The target is a PIN domain nuclease from Eggerthellaceae, possibly a single domain of the protein.

Target sequence: MGALVDTNVVIDALADRGEWADDAKSLLFLASQGKAHLAVSGSTLTDIYYLVNRYVYHDKARSLQVVSILLDSLSVADVGFGECLRGAHSGIRDFEDAVVAEAARRAGLDYIVTRNERDYRGSEVPVISPGAYLKKLLG

Starting minibinder: MKKALAILALFASILSGGEVDFDFDFDKLDPEEEKKLAKKYIKVFKKKKGKNLVVKLYEKYFQ

Co-folded model of the target and the binder:
């Protein structure tokens, strides 16, 4: 069983942001233990690099270490021509979300973990909140 | 468990605004060094106060 976590879930975990921060942190921690299979899109990693470099470290080497640590625990759901093409014809409103959903489908993932389930309305891959997915993993 | 320590270090570092730094060679740490760093990073979370499932999960698996 595996899931894609969207960019906001990763930000919630790293920045201790909002009511969902603890659930998001727990998911990343379980992935680091090999107890959850979590994937991100490549654009999530570039967004995380930008944010930690801009607001935390102001240093390329340390910001790249964040990316490396995440890559040690998370897989990357590939985006290619097909994901972009299918995303452009998707019923999902936002093109970026549509491409993420296609990447999750190509990777054979069972869920998209997001705190904004409406954003993925129309996704062939089921969507789930961080808390609900965490509950599934913990039993 | 070096990956778990690295993730905990990442959470602690960003939460502290970069003040808590990484040890670059997590793979060369012995178990006593690993415990010492884990306690340091957990202390950062406890300063923030509030429920923290990550702290509970970490203490369960490294204690």
């Amino acid at each position: 069983m595996g899931a894609l976590v969207d960019t906001n879930v990763v930000i919630d975990a790293l920045a201790d942001r909002g009511e969902w921060a603890d659930d998001a942190k727990s998911l990343l921690f379980l992935a680091s233990q090999g107890k959850a299979h979590l994937a991100v899109s490549g654009s999530t990693l570039t967004d995380i690099y930008y944010l930690v470099n801009r607001y935390v470290y102001h240093d390329k080497a340390r910001s790249l270490q964040v990316v490396s640590i995440l890559l040690d625990s998370l897989s990357v759901a590939d985006v290619g021509f097909g994901e972009c093409l299918r995303g452009a014809h998707s019923g999902i409103r936002d093109f970026e979300d549509a491409v993420v959903a296609e990447a999750a489908r190509r990777a054979g993932l069972d869920y998209i973990v997001t705190r904004n389930e409406r954003d993925y309305r129309g996704s062939e891959v089921p969507v789930i909140s961080p808390g609900a997915y965490l509950k599934k993993l913990l039993g | 468990m070096k990956k778990a320590l690295a993730i905990l270090a990442l959470f602690a570092s960003i939460l502290s605004g970069g003040e808590v730094d990484f040890d670059f060679d997590f793979d060369k740490l012995d178990p006593e060094e690993e415990k010492k760093l884990a306690k340091k990073y957990i202390k950062v979370f406890k300063k923030k106060k509030g429920k923290n499932l990550v702290v509970k999960l970490y203490e369960k698996y490294f204690q």

Nothing here is measured in a lab: every structure and every effect is a computed prediction.

## Variant 1

How do L10R and Y61T change binding to the target?

They sharply erode predicted binding, so the starting binder remains the working design. Binder L10, in helix 1, sits against target L14, V66, I69 and L70, while binder Y61 meets target Q33 and K35. The variant cannot be placed reliably, plausibly because arginine brings charge into a hydrophobic patch.

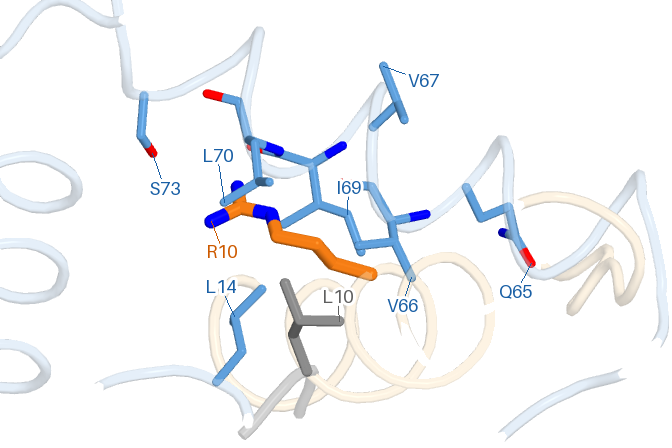
L10R, overlaid on the earlier pose near target L14, V66, I69 and L70, with the old side chain gray, the new orange and target residues blue. Each close-up shows one of several predicted models, with close polar atoms joined by dashes; the text counts only contacts that most of the models share.

## Variant 2

What happens when the binder carries I7L and L53H?

Binding probably improves, and both are kept. Binder residue 7 trades target I69 for L28 while retaining F29 and S32, so leucine's shape may fit better. In helix 3, residue 53 leaves target S26 and L134 for D22, which also gains a salt bridge from binder K49.

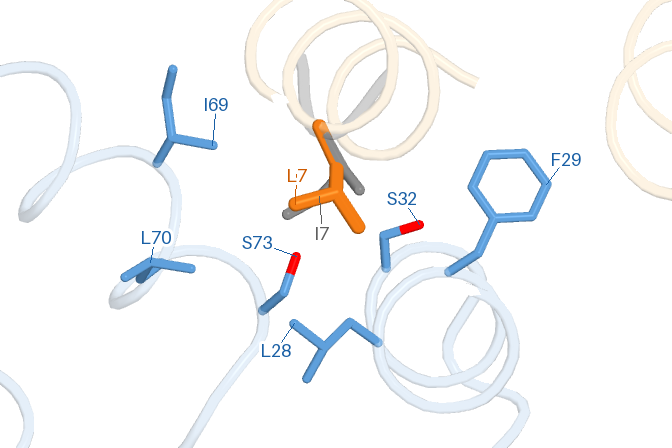
I7L among target L28, F29, S32 and I69.

## Variant 3

Do D21Y and Y61F improve, impair or maintain binding?

They likely impair it and are dropped. Binder Y21 gains contacts with target Y57, R62 and Q65, and residue 61 keeps target F29 and Q33 despite losing its hydroxyl. The contacts do not explain the decline.

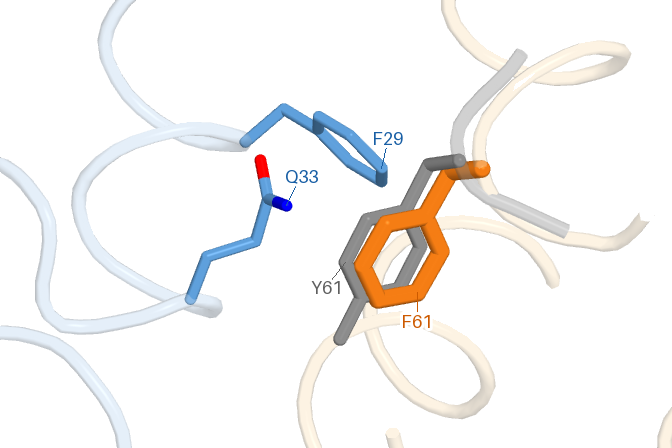
Y61F beside target F29 and Q33.

## Variant 4

How does the V20D, D27F variant fare against the working design?

It is predicted to fare worse and is set aside. Neither loop position touches the target steadily, before or after. Target Q65 switches from binder F22 to F24, suggesting an indirect effect through loop shape.

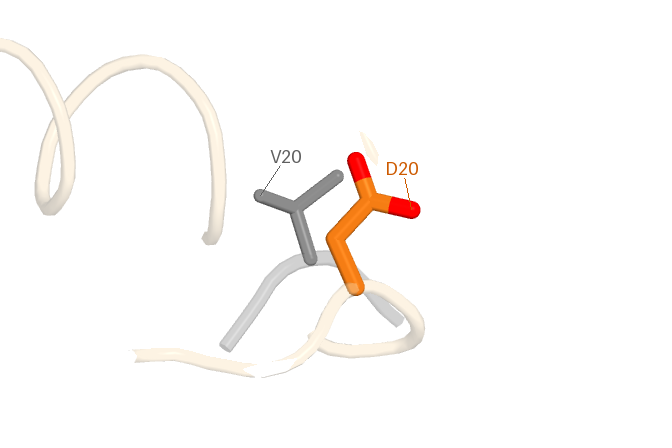
V20D, with no target residue near enough to draw.

## Variant 5

What do A9G and L10V do to binding?

They boost predicted binding and join the working design. Binder position 9 has no lasting contact either way, while V10 keeps target V66 and I69 but releases L14. Smaller residues may let helix 1 settle better, though no new contact shows this.

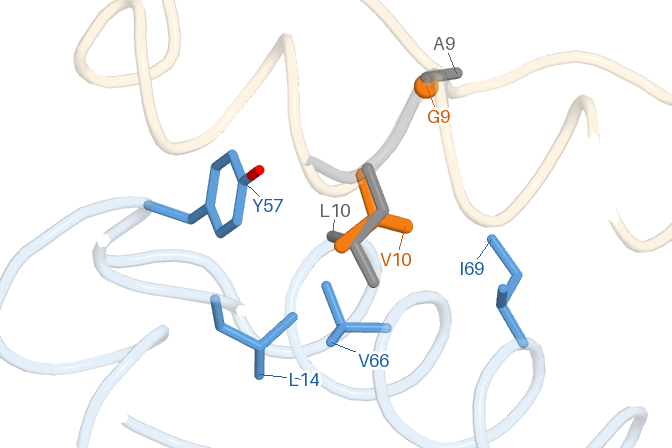
L10V and A9G near target L14, Y57, V66 and I69.

## Variant 6

What becomes of binding with L7F and F11G?

It probably deteriorates greatly, and neither is kept. Binder L7 had rested on target L28 and S32, and binder F11 on target A13, L14, K25 and L28. No dependable arrangement emerges now. Glycine may empty that hydrophobic site and loosen the helix, while phenylalanine may crowd position 7.

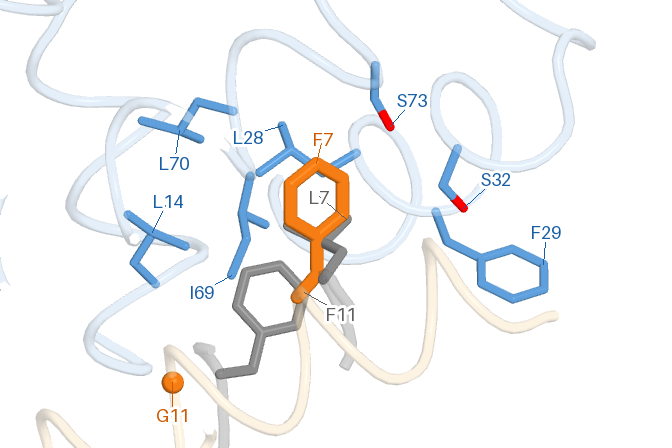
L7F and F11G near target L14, L28, F29 and S32.

## Variant 7

Would L15A with K49E strengthen, weaken or preserve binding?

The pair likely weakens it and is discarded. Binder residue 15 loses target D16, and residue 49 loses its salt bridges to target D16 and D22. Those acids presumably repel glutamate, and a new bridge from binder K48 to target D16 seems insufficient compensation.

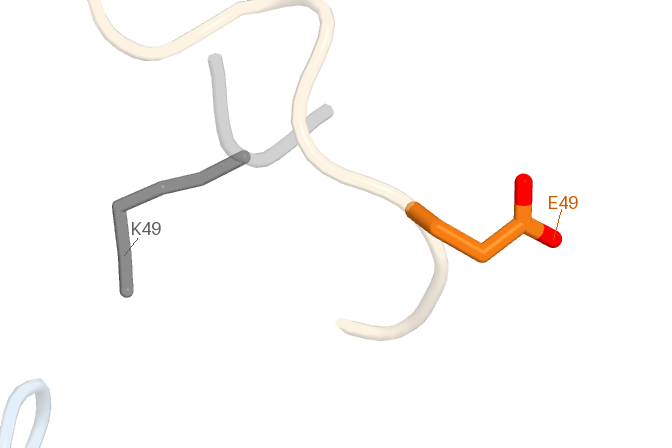
K49E, with the old binder overlaid on the new pose and no target residue in drawing range.

## Variant 8

How does the V54I, L57K variant compare with the working design?

It fares better in the model and takes its place. Binder I54 retains target D22 and adds K25, perhaps through its extra carbon. Binder residue 57 gives up target F29 and only grazes S26 and L138. Neither substitution is tested alone.

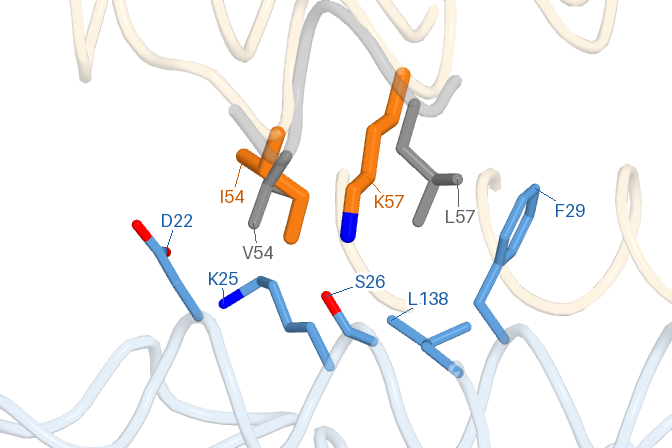
V54I and L57K near target D22, K25, S26 and F29.

## Variant 9

How do A4G and L7V affect binding?

They severely erode predicted binding and are rejected. Binder A4 had touched target F29, and binder L7 target L28, F29 and S32; the variant's placement is uncertain. Both replacements are smaller and less helix-friendly, which may undermine packing around target F29.

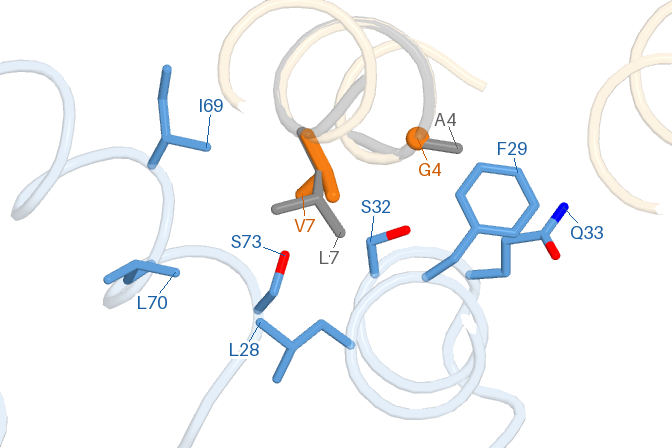
L7V and A4G near target L28, F29 and S32.

## Variant 10

What happens to binding under S13D and Y61F?

It probably deteriorates, so the working design stands. Binder residue 13 keeps its hydrogen bond to target Y57 and adds a salt bridge to R62, but binder I14 loses target Y57. Binder F61 still meets target F29 and Q33. This second setback involving Y61F hints, without proof, that the hydroxyl matters.

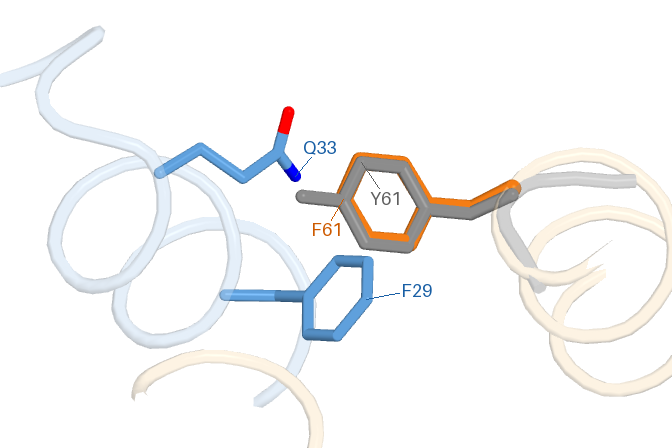
Y61F next to target F29 and Q33.

## Variant 11

Do F22W and Y58H help, harm or maintain binding?

They likely harm it greatly and are dropped. Binder W22 retains target Y57, Q65, V66 and I69, and binder H58 retains target F29. However, binder A4, L7 and F45 lose target F29, S32 and K25 respectively, suggesting that the altered rings shift the binder's seating.

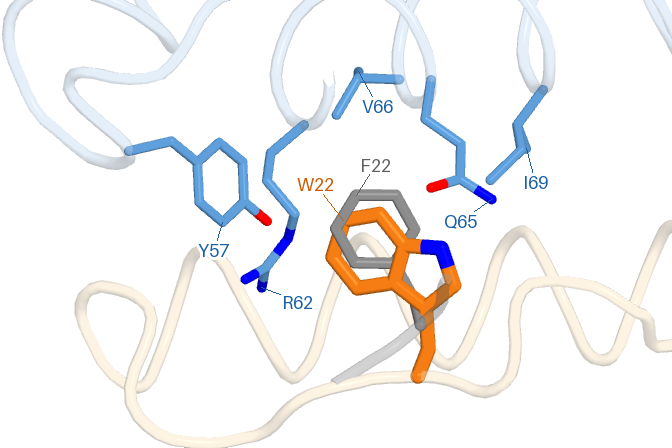
F22W among target Y57, R62, Q65, V66 and I69.

## Variant 12

How does the binder fare with L15T and F45I?

It is predicted to fare about equally, and the working design is unchanged. Binder positions 15 and 45 lose target D16 and K25 respectively, and binder F11 loses target L28. These contacts appear dispensable here.

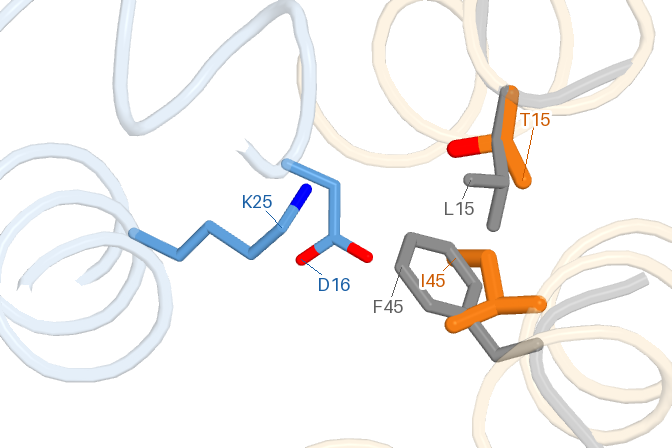
L15T and F45I near target D16 and K25.

## Variant 13

How do L15M and F62Y alter binding?

They leave predicted binding about as is and are not adopted. Binder M15 touches target D16 as leucine did. Binder Y62 merely brushes target F29, and binder L7 loses it, so some loosening there seems tolerable.

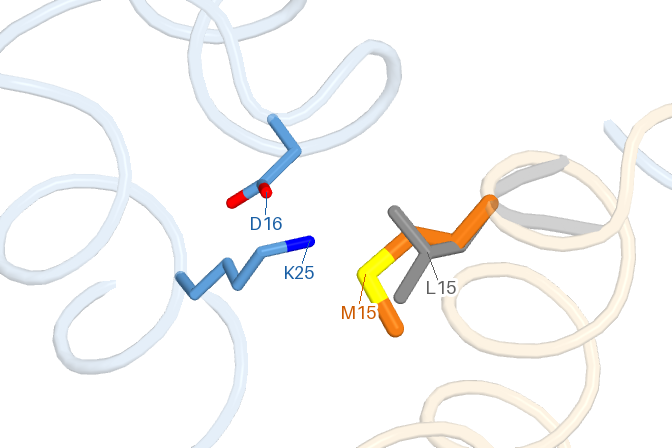
L15M near target D16 and K25.

## Variant 14

What follows when the binder carries A4L and I54V?

Binding probably deteriorates steeply, and neither stays. Binder L4 reaches target Q33 as well as F29, but binder L7 loses target S32 and binder F62 loses target F29, possibly through crowding. Shortening binder residue 54 also forfeits target K25.

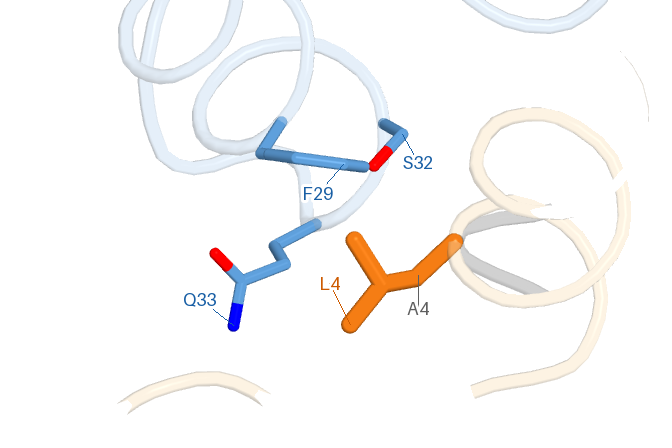
A4L beside target F29, S32 and Q33.

## Variant 15

Is binding improved, impaired or maintained by K3P and V10L?

It is likely impaired, and both are discarded. Binder K3 lies against target S32 and D72, hydrogen-bonding to the latter's backbone. Proline cannot donate that bond and only skims target S32 and S73. Binder L10 regains target L14, but reverses part of variant 5, so either substitution could contribute.

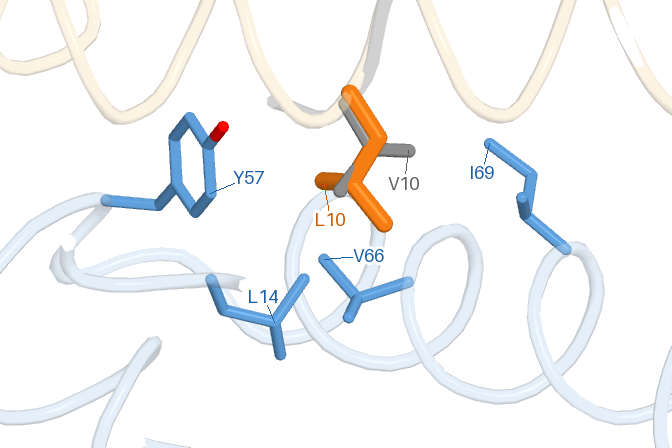
V10L among target L14, Y57, V66 and I69.

## Variant 16

How does the A6L, F62V variant measure up to the working design?

It fares far worse in the prediction and is rejected. Binder A6 had contacted target I69, and binder F62 target F29; now no trustworthy placement is found. Leucine may be too bulky for the first site, or valine too short for the second.

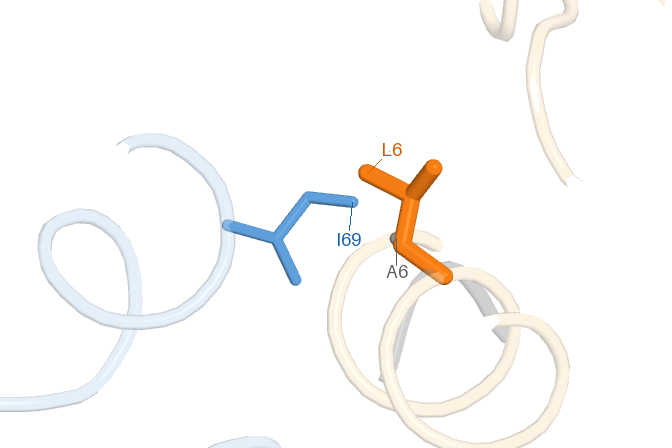
A6L beside target I69.

## Variant 17

What effect do N52K and I54M have on binding?

They boost predicted binding and are carried forward. Binder M54 keeps target D22 and K25, while residue 52 loses its hydrogen bond to target D22. Binder K51 replaces K49 in bridging target D16 and D22. Flexible methionine or extra positive charge may suit this acidic edge.

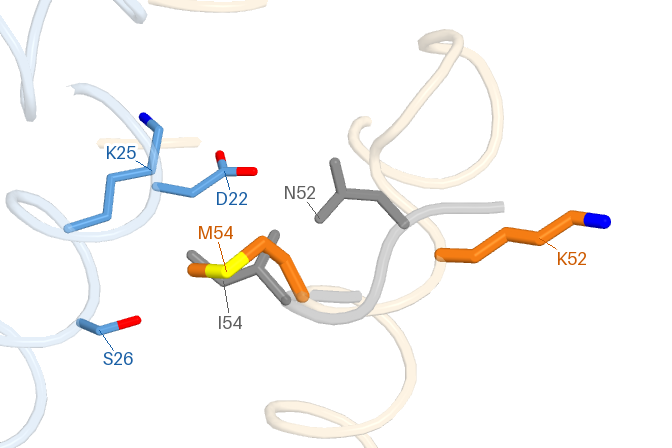
I54M and N52K near target D22, K25 and S26.

## Variant 18

What happens to binding with L15V and F22D?

It probably deteriorates, and neither is kept. Binder V15 still touches target D16. Binder F22 had spanned target Y57, R62, Q65, V66 and I69, whereas aspartate scarcely reaches Q65. Losing the ring's cover over this partly hydrophobic surface is the likelier cause.

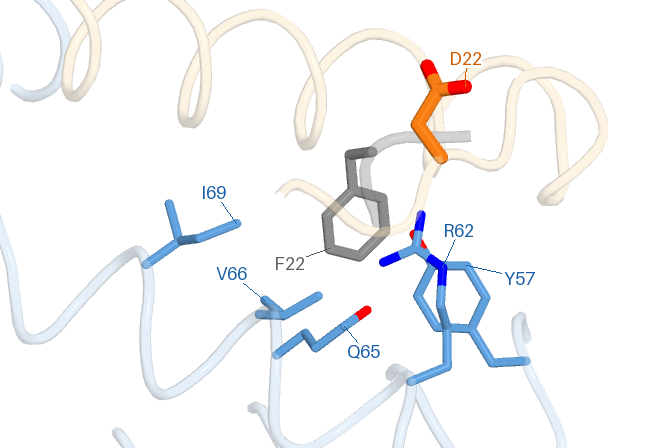
F22D near target Y57, R62, Q65, V66 and I69.

## What the target wants

The best design is variant 17, predicted to bind far better than the start, with a confidently modelled interface. It carries I7L, A9G, L10V, N52K, L53H, V54M and L57K.

Final sequence: MKKALALLGVFASILSGGEVDFDFDFDKLDPEEEKKLAKKYIKVFKKKKGKKHMVKKYEKYFQ

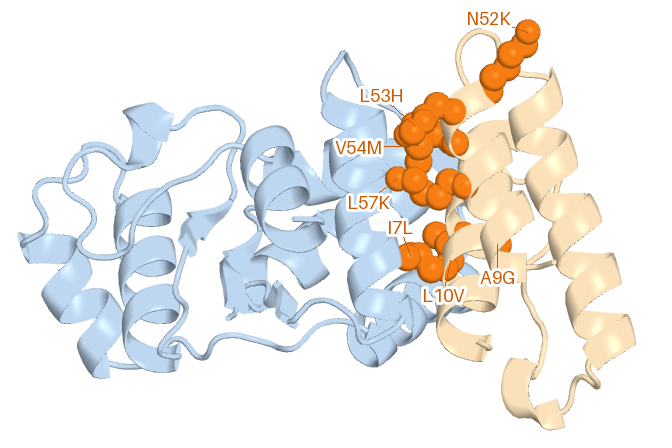
The final complex, with the target pale blue, the binder pale orange and side chains changed from the start as orange spheres.

Because substitutions come in pairs, preferences at single positions are inferences. The predictions favor a closely fitted hydrophobic face on binder helix 1: alanines at 4 and 6 against target F29 and I69, leucine at 7 against target L28, F29 and S32, valine at 10 against target V66 and I69, and phenylalanine at 11 against target A13, L14, K25 and L28.

Around that core, they favor binder F22 over the target patch from Y57 to I69, and aromatic binder Y58, Y61 and F62 around target F29. At the edges, they favor a longer nonpolar residue at binder 54 reaching target K25, binder lysines near target D16 and D22, and keeping the hydrogen bonds from binder K3 and S13 to target D72 and Y57. Binder positions 15 and 45 appear more forgiving.

The predictions disfavor charge at binder 10 or 22, an acid facing target D16 and D22, glycine at binder 4 or 11, and extra bulk at binder 4, 6, 7 or 22.